Researcher: The target is a DUF6966 domain-containing protein from Microbacterium, or possibly one domain of it.

Its sequence is: MASQLVDDAIAQVSALAEVLESVGAARYAEFFARLEGDLRHASDAGDIRDAVHRGLAMYGGMNTFNDFVLMDGNTPDIANNRRIDALRTAVYDSLLRLA

The starting design is a 94-residue minibinder: SKNKTRKELVKIIKGLLKEIKKLRKKYPENADSFELAEMIARNYIRYGEEFKRLTEEEALYMLSALKKLLGLSLGEELKKKVMKILDEYEEKIR

This is the structural model for those sequences.
């Protein structure tokens, strides 16, 4: 149960990091890749909670991942933004279930 | 203080989301831009409802992000109309 939730979160975070990398969003890609590593290498429940809190913090406050949109010049890159938004939501939900 | 509560702010942003959805239908040539605006508003609604945290300052920052997105992507006539709507919602938040 708890390990299944962690495994689900890892899968979603990994998928998000891959898409962010592929579109050149390096700072967010690096953050989520590190978060994936933190979840994979957690040794106890405290490590999981710490990683989850760091991940959820990216979704709150000002100038955060919730504001991130991908542009091609002045034009929205709608296909990639849809893909990122779906994964952004899935990662958020996975982390919230672990919180 | 006259600061809005989290629940009041969520309600205001839900109202704005409805306005953006109307604009998306009315201006199909700009639908992608309004879809991104909907995504931003929706993300803040989730933050307020599920993380149970949303301040006036954060809601105003969301409006700033919407103004930036729509200011870059809309033609001048529609931009003026949309900025008026966003200014109205800024007044509701303040």
């Amino acid at each position: 149960m708890a390990s299944q939730l962690v495994d689900d979160a890892i899968a979603q975070v990994s998928a998000l990091a891959e898409v962010l990398e592929s579109v050149g969003a390096a700072r967010y890609a690096e953050f989520f890749a590190r978060l994936e590593g933190d979840l994979r290498h957690a040794s106890d429940a405290g490590d999981i909670r710490d990683a989850v809190h760091r991940g959820l913090a990216m979704y709150g406050g000002m100038n955060t991942f919730n504001d991130f949109v991908l542009m091609d010049g002045n034009t929205p890159d709608i296909a990639n933004n849809r893909r990122i938004d779906a994964l952004r939501t899935a990662v958020y939900d996975s982390l919230l279930r672990l919180a | 203080s006259k600061n809005k509560t989290r629940k009041e702010l969520v309600k205001i942003i839900k109202g704005l989301l409805k306005e953006i959805k109307k604009l998306r239908k009315k201006y199909p040539e700009n639908a992608d831009s309004f879809e991104l605006a909907e995504m931003i508003a929706r993300n803040y609604i989730r933050y307020g409802e599920e993380f149970k945290r949303l301040t006036e300052e954060e809601a105003l920052y969301m409006l700033s992000a919407l103004k930036k997105l729509l200011g870059l992507s809309l033609g001048e006539e529609l931009k003026k109309k949309v900025m008026k709507i966003l200014d109205e919602y800024e007044e509701k938040i303040r």

Where does it sit on the target?

Modeller: Its second and third helices lie across a site that is part loop and part helix. The target's loops contribute residues from Gly60 to Pro76, and its helices contribute Tyr59 and a face running from Ile78 to Leu96. All the structures and shifts in binding here are computed, not measured.

Researcher: Each mutant carries one edit to the parent, the best binder so far. What does E50R do, in helix 2?

Modeller: Predicted affinity rises sharply, and this mutant becomes the parent. Both side chains rest against the target's Tyr92, but glutamate also puts a negative charge near its Asp93. Arginine probably helps by replacing that repulsion with a complementary charge. The binder's Met39 also gains a contact with the target's Asn81.

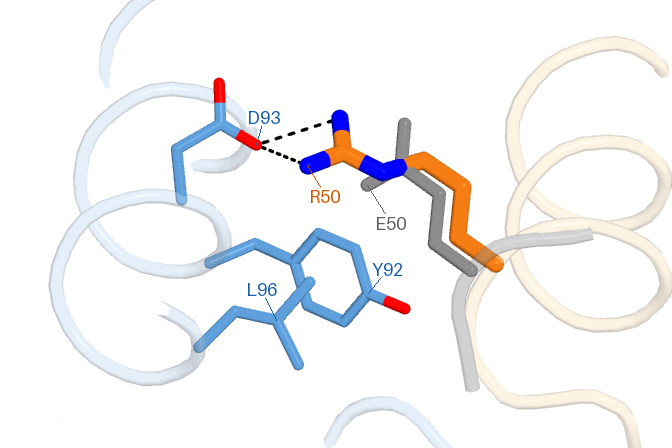
E50R beside the target's Tyr92, Asp93 and Leu96, with the old side chain gray, the new one orange and target residues blue. Throughout, dashed lines are the polar contacts of just the one model drawn; only those that persist from model to model count as bonds in the text.

Researcher: What about M39Q, in the same helix?

Modeller: It scores far below the parent. Methionine lies against the target's Asn81, Arg82 and Asp85, whereas the glutamine mutant cannot be placed reliably. Those neighbours are polar, but their carbon portions may favor a flexible, nonpolar partner.

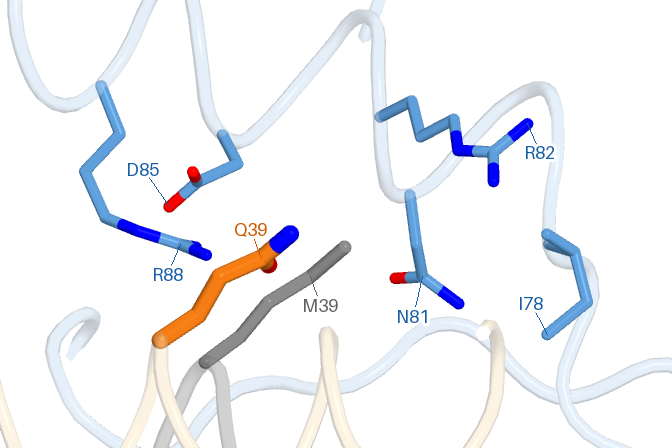
M39Q with the target's Asn81, Arg82 and Asp85.

Researcher: And R46E, further along helix 2?

Modeller: Predicted affinity is much lower. Arginine hydrogen-bonds to the target's Thr89 and leans on its Tyr92, while glutamate keeps no lasting contact. The shorter, acidic side chain presumably lacks the reach and the hydrogen-bond donors this spot calls for.

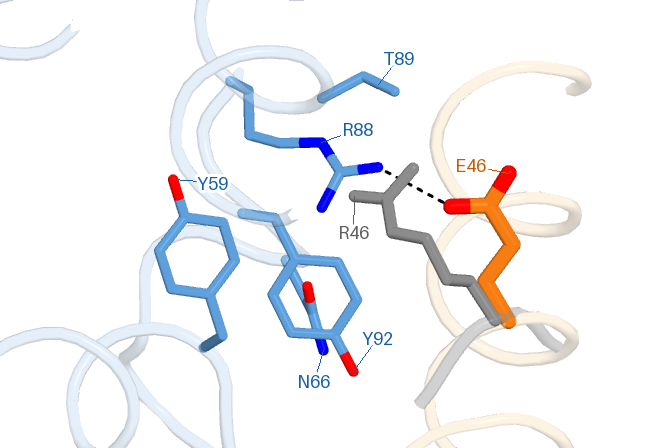
R46E near the target's Arg88, Thr89 and Tyr92.

Researcher: How does L72K fare, in helix 3?

Modeller: It is inferior by the score, so leucine stays. Leucine sits against Asn74 in a target loop, which lysine only grazes. A branched, nonpolar side chain may cover that surface better than a mobile, charged one.

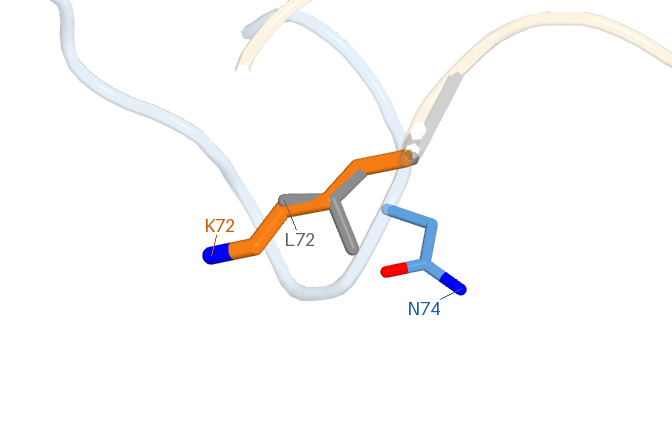
L72K beside the target's Asn74.

Researcher: Back in helix 2, what happens with E35R?

Modeller: Predicted affinity falls steeply. Glutamate touches the target's Ile78 and forms a salt bridge with its Arg82, and with arginine no dependable complex emerges. The likely cause is that an attractive charge pair becomes two positive charges facing each other.

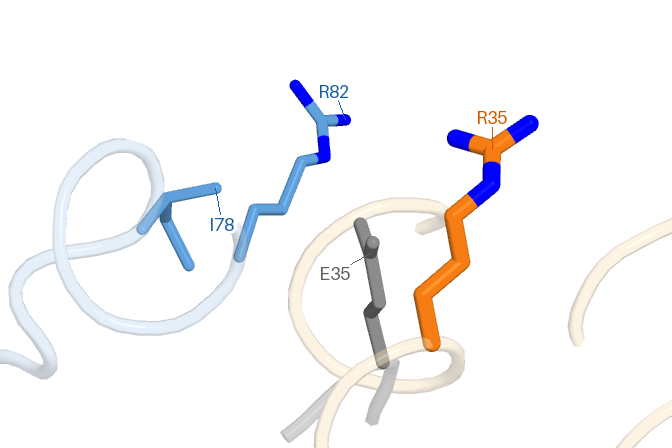
E35R with the target's Ile78 and Arg82.

Researcher: What does M39R give?

Modeller: A mutant much less likely to bind, by the model. Methionine's fit against the target's Asn81, Arg82 and Asp85 gives way to an uncertain placement. Arginine could in principle pair with that aspartate, but the nearby target arginine and the cost of burying a charge may outweigh this.

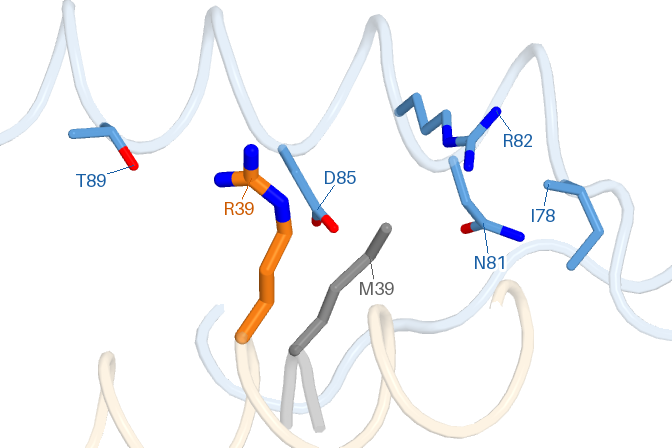
M39R among the target's Asn81, Arg82, Asp85 and Thr89.

Researcher: How about L72N?

Modeller: It scores far below the parent. Like lysine, asparagine hardly meets the target's Asn74, where leucine makes real contact. Two amides need the right geometry to hydrogen-bond, and this edit seems to give up nonpolar contact with nothing in return.

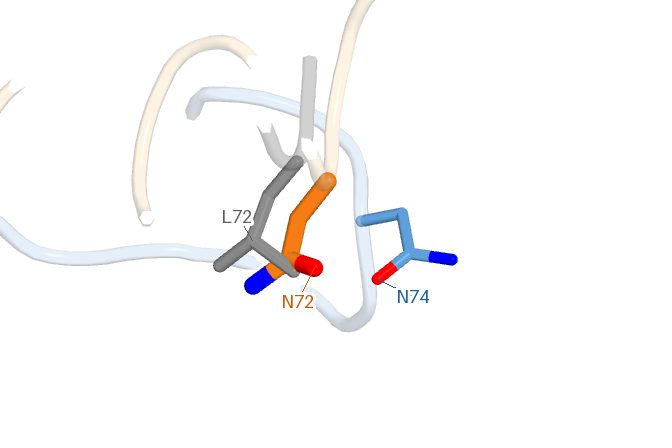
L72N next to the target's Asn74.

Researcher: And L69F, about a turn earlier in helix 3?

Modeller: Predicted affinity falls a long way. Leucine contacts the target's Met71, and phenylalanine reaches its Val69 and Pro76 as well. However, the binder's Met39, Tyr44 and Leu72 lose contact with the target's Asn81, Asn66 and Asn74, respectively. The ring may wedge the surfaces apart, so that a local gain costs packing elsewhere.

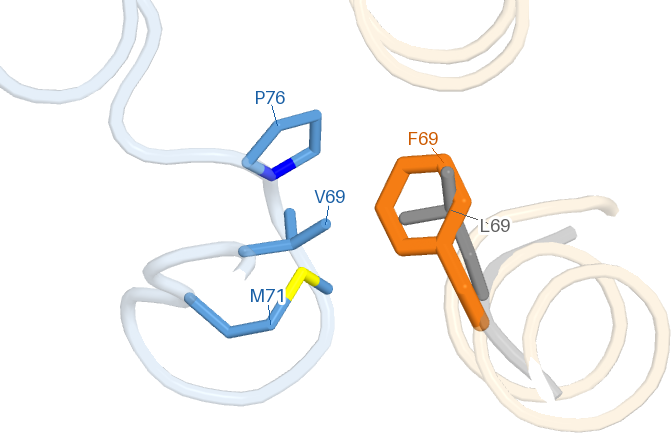
L69F with the target's Val69, Met71 and Pro76.

Researcher: What is the effect of R50K?

Modeller: Predicted affinity is lower, and the parent keeps arginine. Both side chains are positive and both lie against the target's Tyr92, so the contacts do not explain the difference. Arginine's flat guanidinium group may suit an aromatic neighbour better.

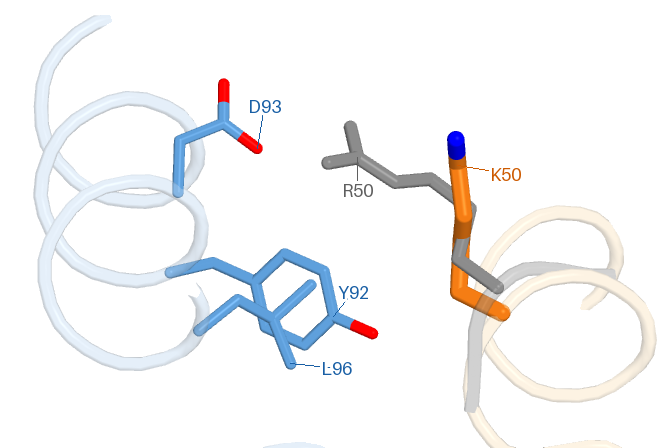
R50K near the target's Tyr92, Asp93 and Leu96.

Researcher: Where does R46P land?

Modeller: It scores far below the parent. Arginine engages the target's Thr89 and Tyr92, while the proline mutant has no trustworthy bound arrangement. Proline cannot supply the same hydrogen bond, and lacking a backbone NH, it probably distorts helix 2 too.

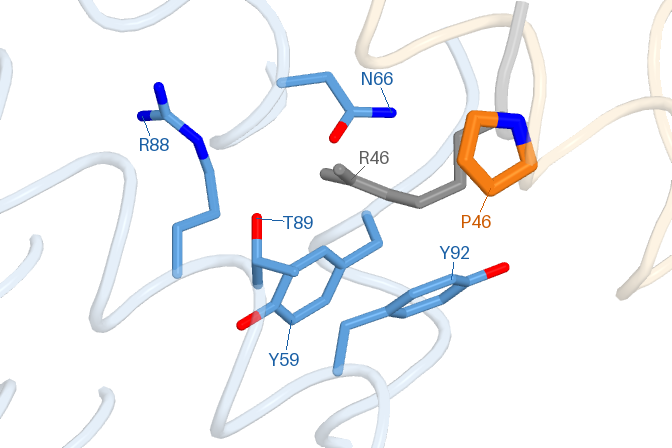
R46P with the target's Asn66, Thr89 and Tyr92.

Researcher: What about L72Y?

Modeller: By the model, this mutant is far less likely to bind. Leucine rests on the target's Asn74, but with tyrosine the binder's position is unresolved. The ring may be too bulky. Since lysine and asparagine also lose, a moderately sized aliphatic side chain seems to fit best.

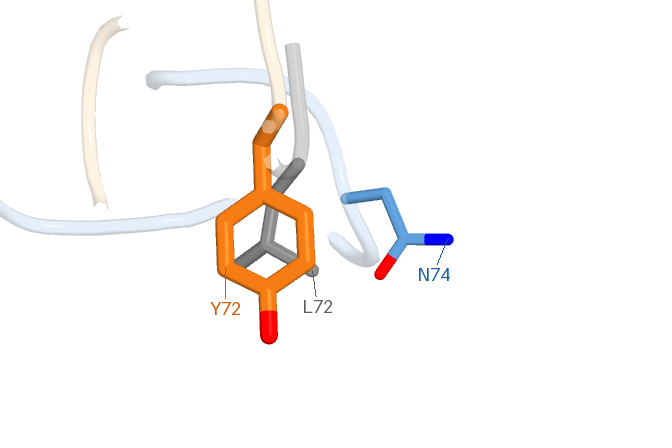
L72Y alongside the target's Asn74.

Researcher: And the same residue in helix 2, M39Y?

Modeller: Predicted affinity is much lower. No convincing complex replaces the one in which methionine meets the target's Asn81, Arg82 and Asp85. Taken with glutamine and arginine, this suggests that the position needs a side chain both slender and nonpolar.

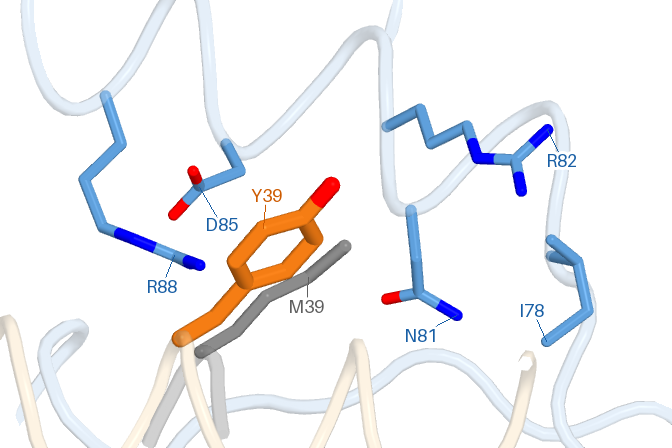
M39Y near the target's Asn81, Arg82 and Asp85.

Researcher: How does L36V compare, a turn earlier?

Modeller: It scores above the parent and takes its place. Valine touches the same target residues as leucine, namely Val69, Pro76 and Asn81, so the contacts leave the gain unexplained. Perhaps the smaller side chain settles more easily into this largely nonpolar patch.

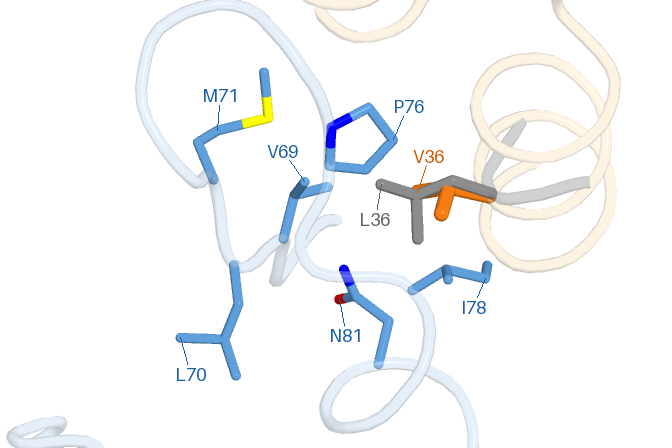
L36V with the target's Val69, Pro76 and Asn81.

Researcher: What does N43E do, in the middle of helix 2?

Modeller: Predicted affinity falls sharply, so asparagine stays. It lies against the target's Asn66, whereas the glutamate mutant cannot be positioned with confidence. A longer, negative side chain might crowd this spot or be repelled by the target's nearby Asp85.

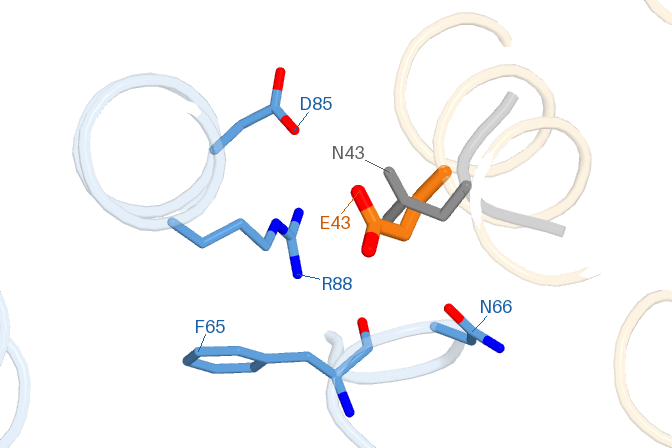
N43E, with the mutant laid onto the parent's pose, near the target's Phe65, Asn66, Asp85 and Arg88.

Researcher: And Y61Q, in helix 3?

Modeller: Predicted affinity is higher, and the edit is carried forward. Tyrosine lies across the target's Met62, Asn63 and Asp67. Glutamine keeps the methionine contact and hydrogen-bonds to the target's backbone at Gly61 and Asn63. A slim amide may suit this loop's exposed backbone better than a ring does.

Nearby, the binder's Glu58 trades contact with the target's Met62 for a hydrogen bond to its Gly61 backbone. The binder's Ala65 and Leu69 also gain contacts with the target's Asp67 and Pro76, respectively.

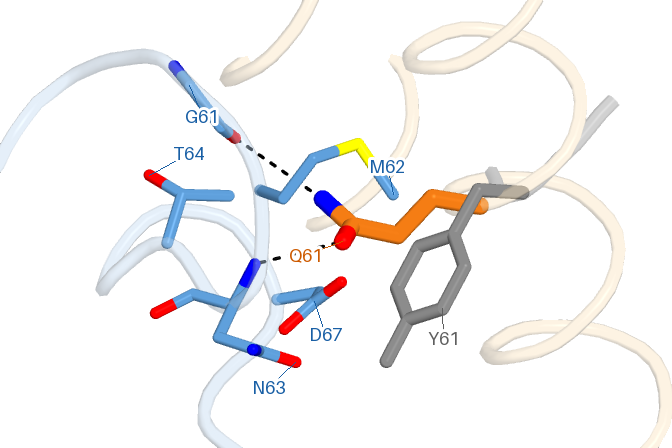
Y61Q beside the target's Gly61, Met62, Asn63 and Asp67.

Researcher: What happens with F51S, late in helix 2?

Modeller: The mutant is superior by the score and becomes the parent. Phenylalanine contacts the target's Leu56, while serine instead hydrogen-bonds to the target's Tyr92 through both side chain and backbone. Those bonds appear to outweigh the lost ring contact, even though the binder's Gln61 also loses its bond to the target's Gly61.

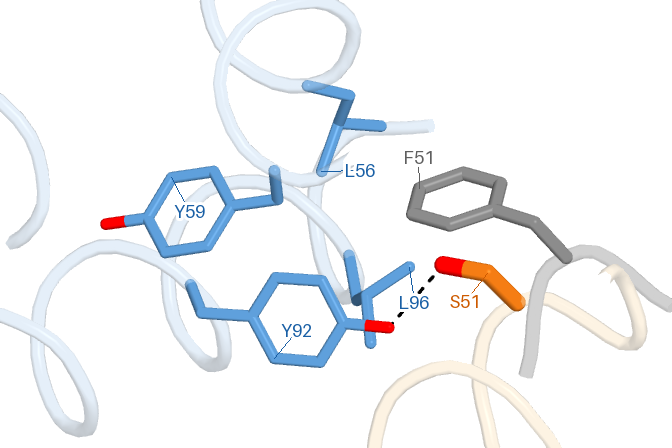
F51S with the target's Leu56, Tyr59, Tyr92 and Leu96.

Researcher: How does Y47F fare, a turn back?

Modeller: Predicted affinity is essentially unchanged, and the parent keeps tyrosine. Either ring rests against the target's Tyr59 and Gly60, which suggests that the hydroxyl adds little.

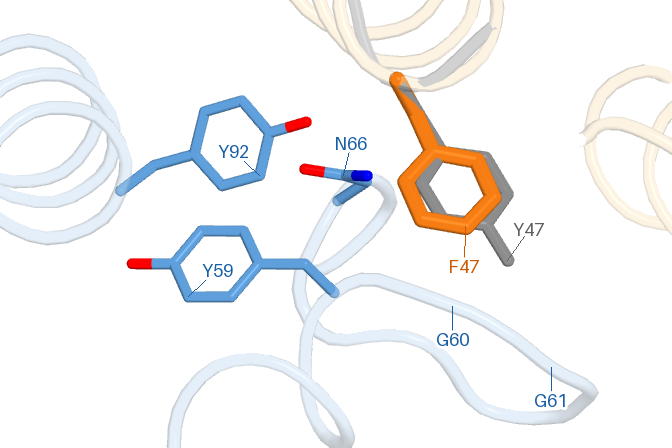
Y47F near the target's Tyr59, Gly60 and Gly61.

Researcher: And Y47P?

Modeller: It scores below the parent. The ring's contacts with the target's Tyr59 and Gly60 vanish, and proline only brushes its Tyr92 and Leu96. The binder's Arg50 loses contact with that Tyr92, along with the salt bridge it makes to the target's Asp93 in this parent, and the binder's Arg46 shifts its packing from the target's Thr89 to Tyr59.

New hydrogen bonds involving backbone atoms link the binder's Asn43 and Gln61 to the target's Asn66 and Gly61, but apparently do not compensate. Proline probably disturbs the helix as well as removing the ring.

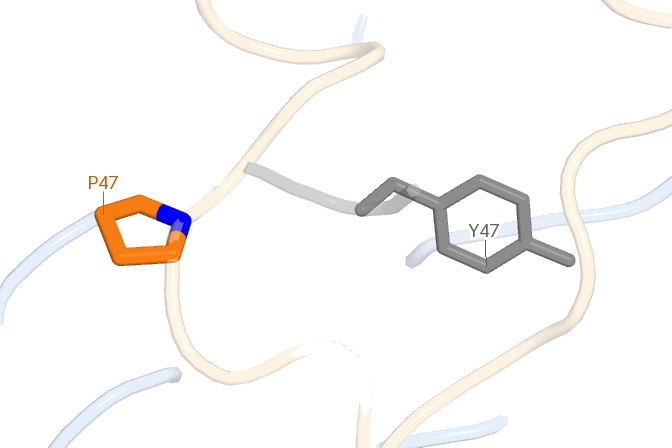
Y47P, with the parent laid onto the mutant's pose and no target residue close enough to be drawn.

Researcher: Which design is best overall?

Modeller: The one carrying E50R, L36V, Y61Q and F51S. Its predicted affinity is far higher than the starting design's, and its interface is modelled with confidence.

Its sequence is: SKNKTRKELVKIIKGLLKEIKKLRKKYPENADSFEVAEMIARNYIRYGERSKRLTEEEALQMLSALKKLLGLSLGEELKKKVMKILDEYEEKIR

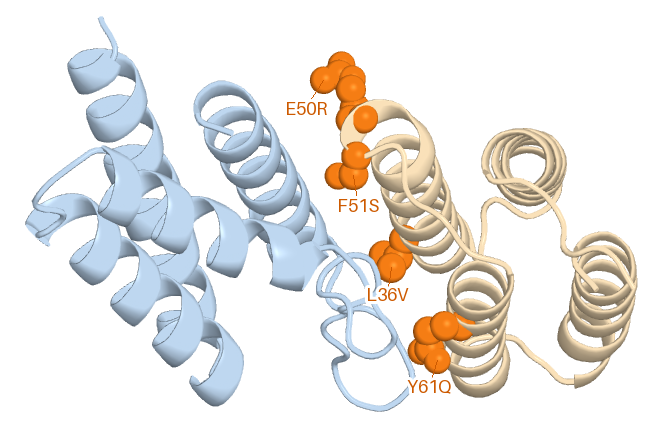
The whole final complex, with the target pale blue, the binder pale orange and the side chains that differ from the start as orange spheres.

Researcher: So what does this target want from a binder?

Modeller: Along the target's helical face, the predictions favor complementary charges around a slender, nonpolar Met39 on the binder. The binder's Glu35 pairs with the target's Arg82, and its Arg50 with the target's Asp93. The binder's Asn43, Arg46 and Ser51 supply hydrogen bonds, with partners that include the target's Asn66, Thr89 and Tyr92. Binder position 47 is best left aromatic, with or without a hydroxyl.

Against the loops, they favor modest aliphatic side chains, the binder's Val36, Leu69 and Leu72, and an amide at its position 61, which in the final model hydrogen-bonds to the target's Asp67. The binder's Ile40 and Tyr44 also contact that aspartate, though no mutant tests them.

On the binder, the predictions argue against acidic residues at 43, 46 and 50, arginine at 35, and proline within helix 2. They also disfavor polar replacements at 39 and 72, and aromatic rings at 39, 69 and 72, even where a ring touches more of the target.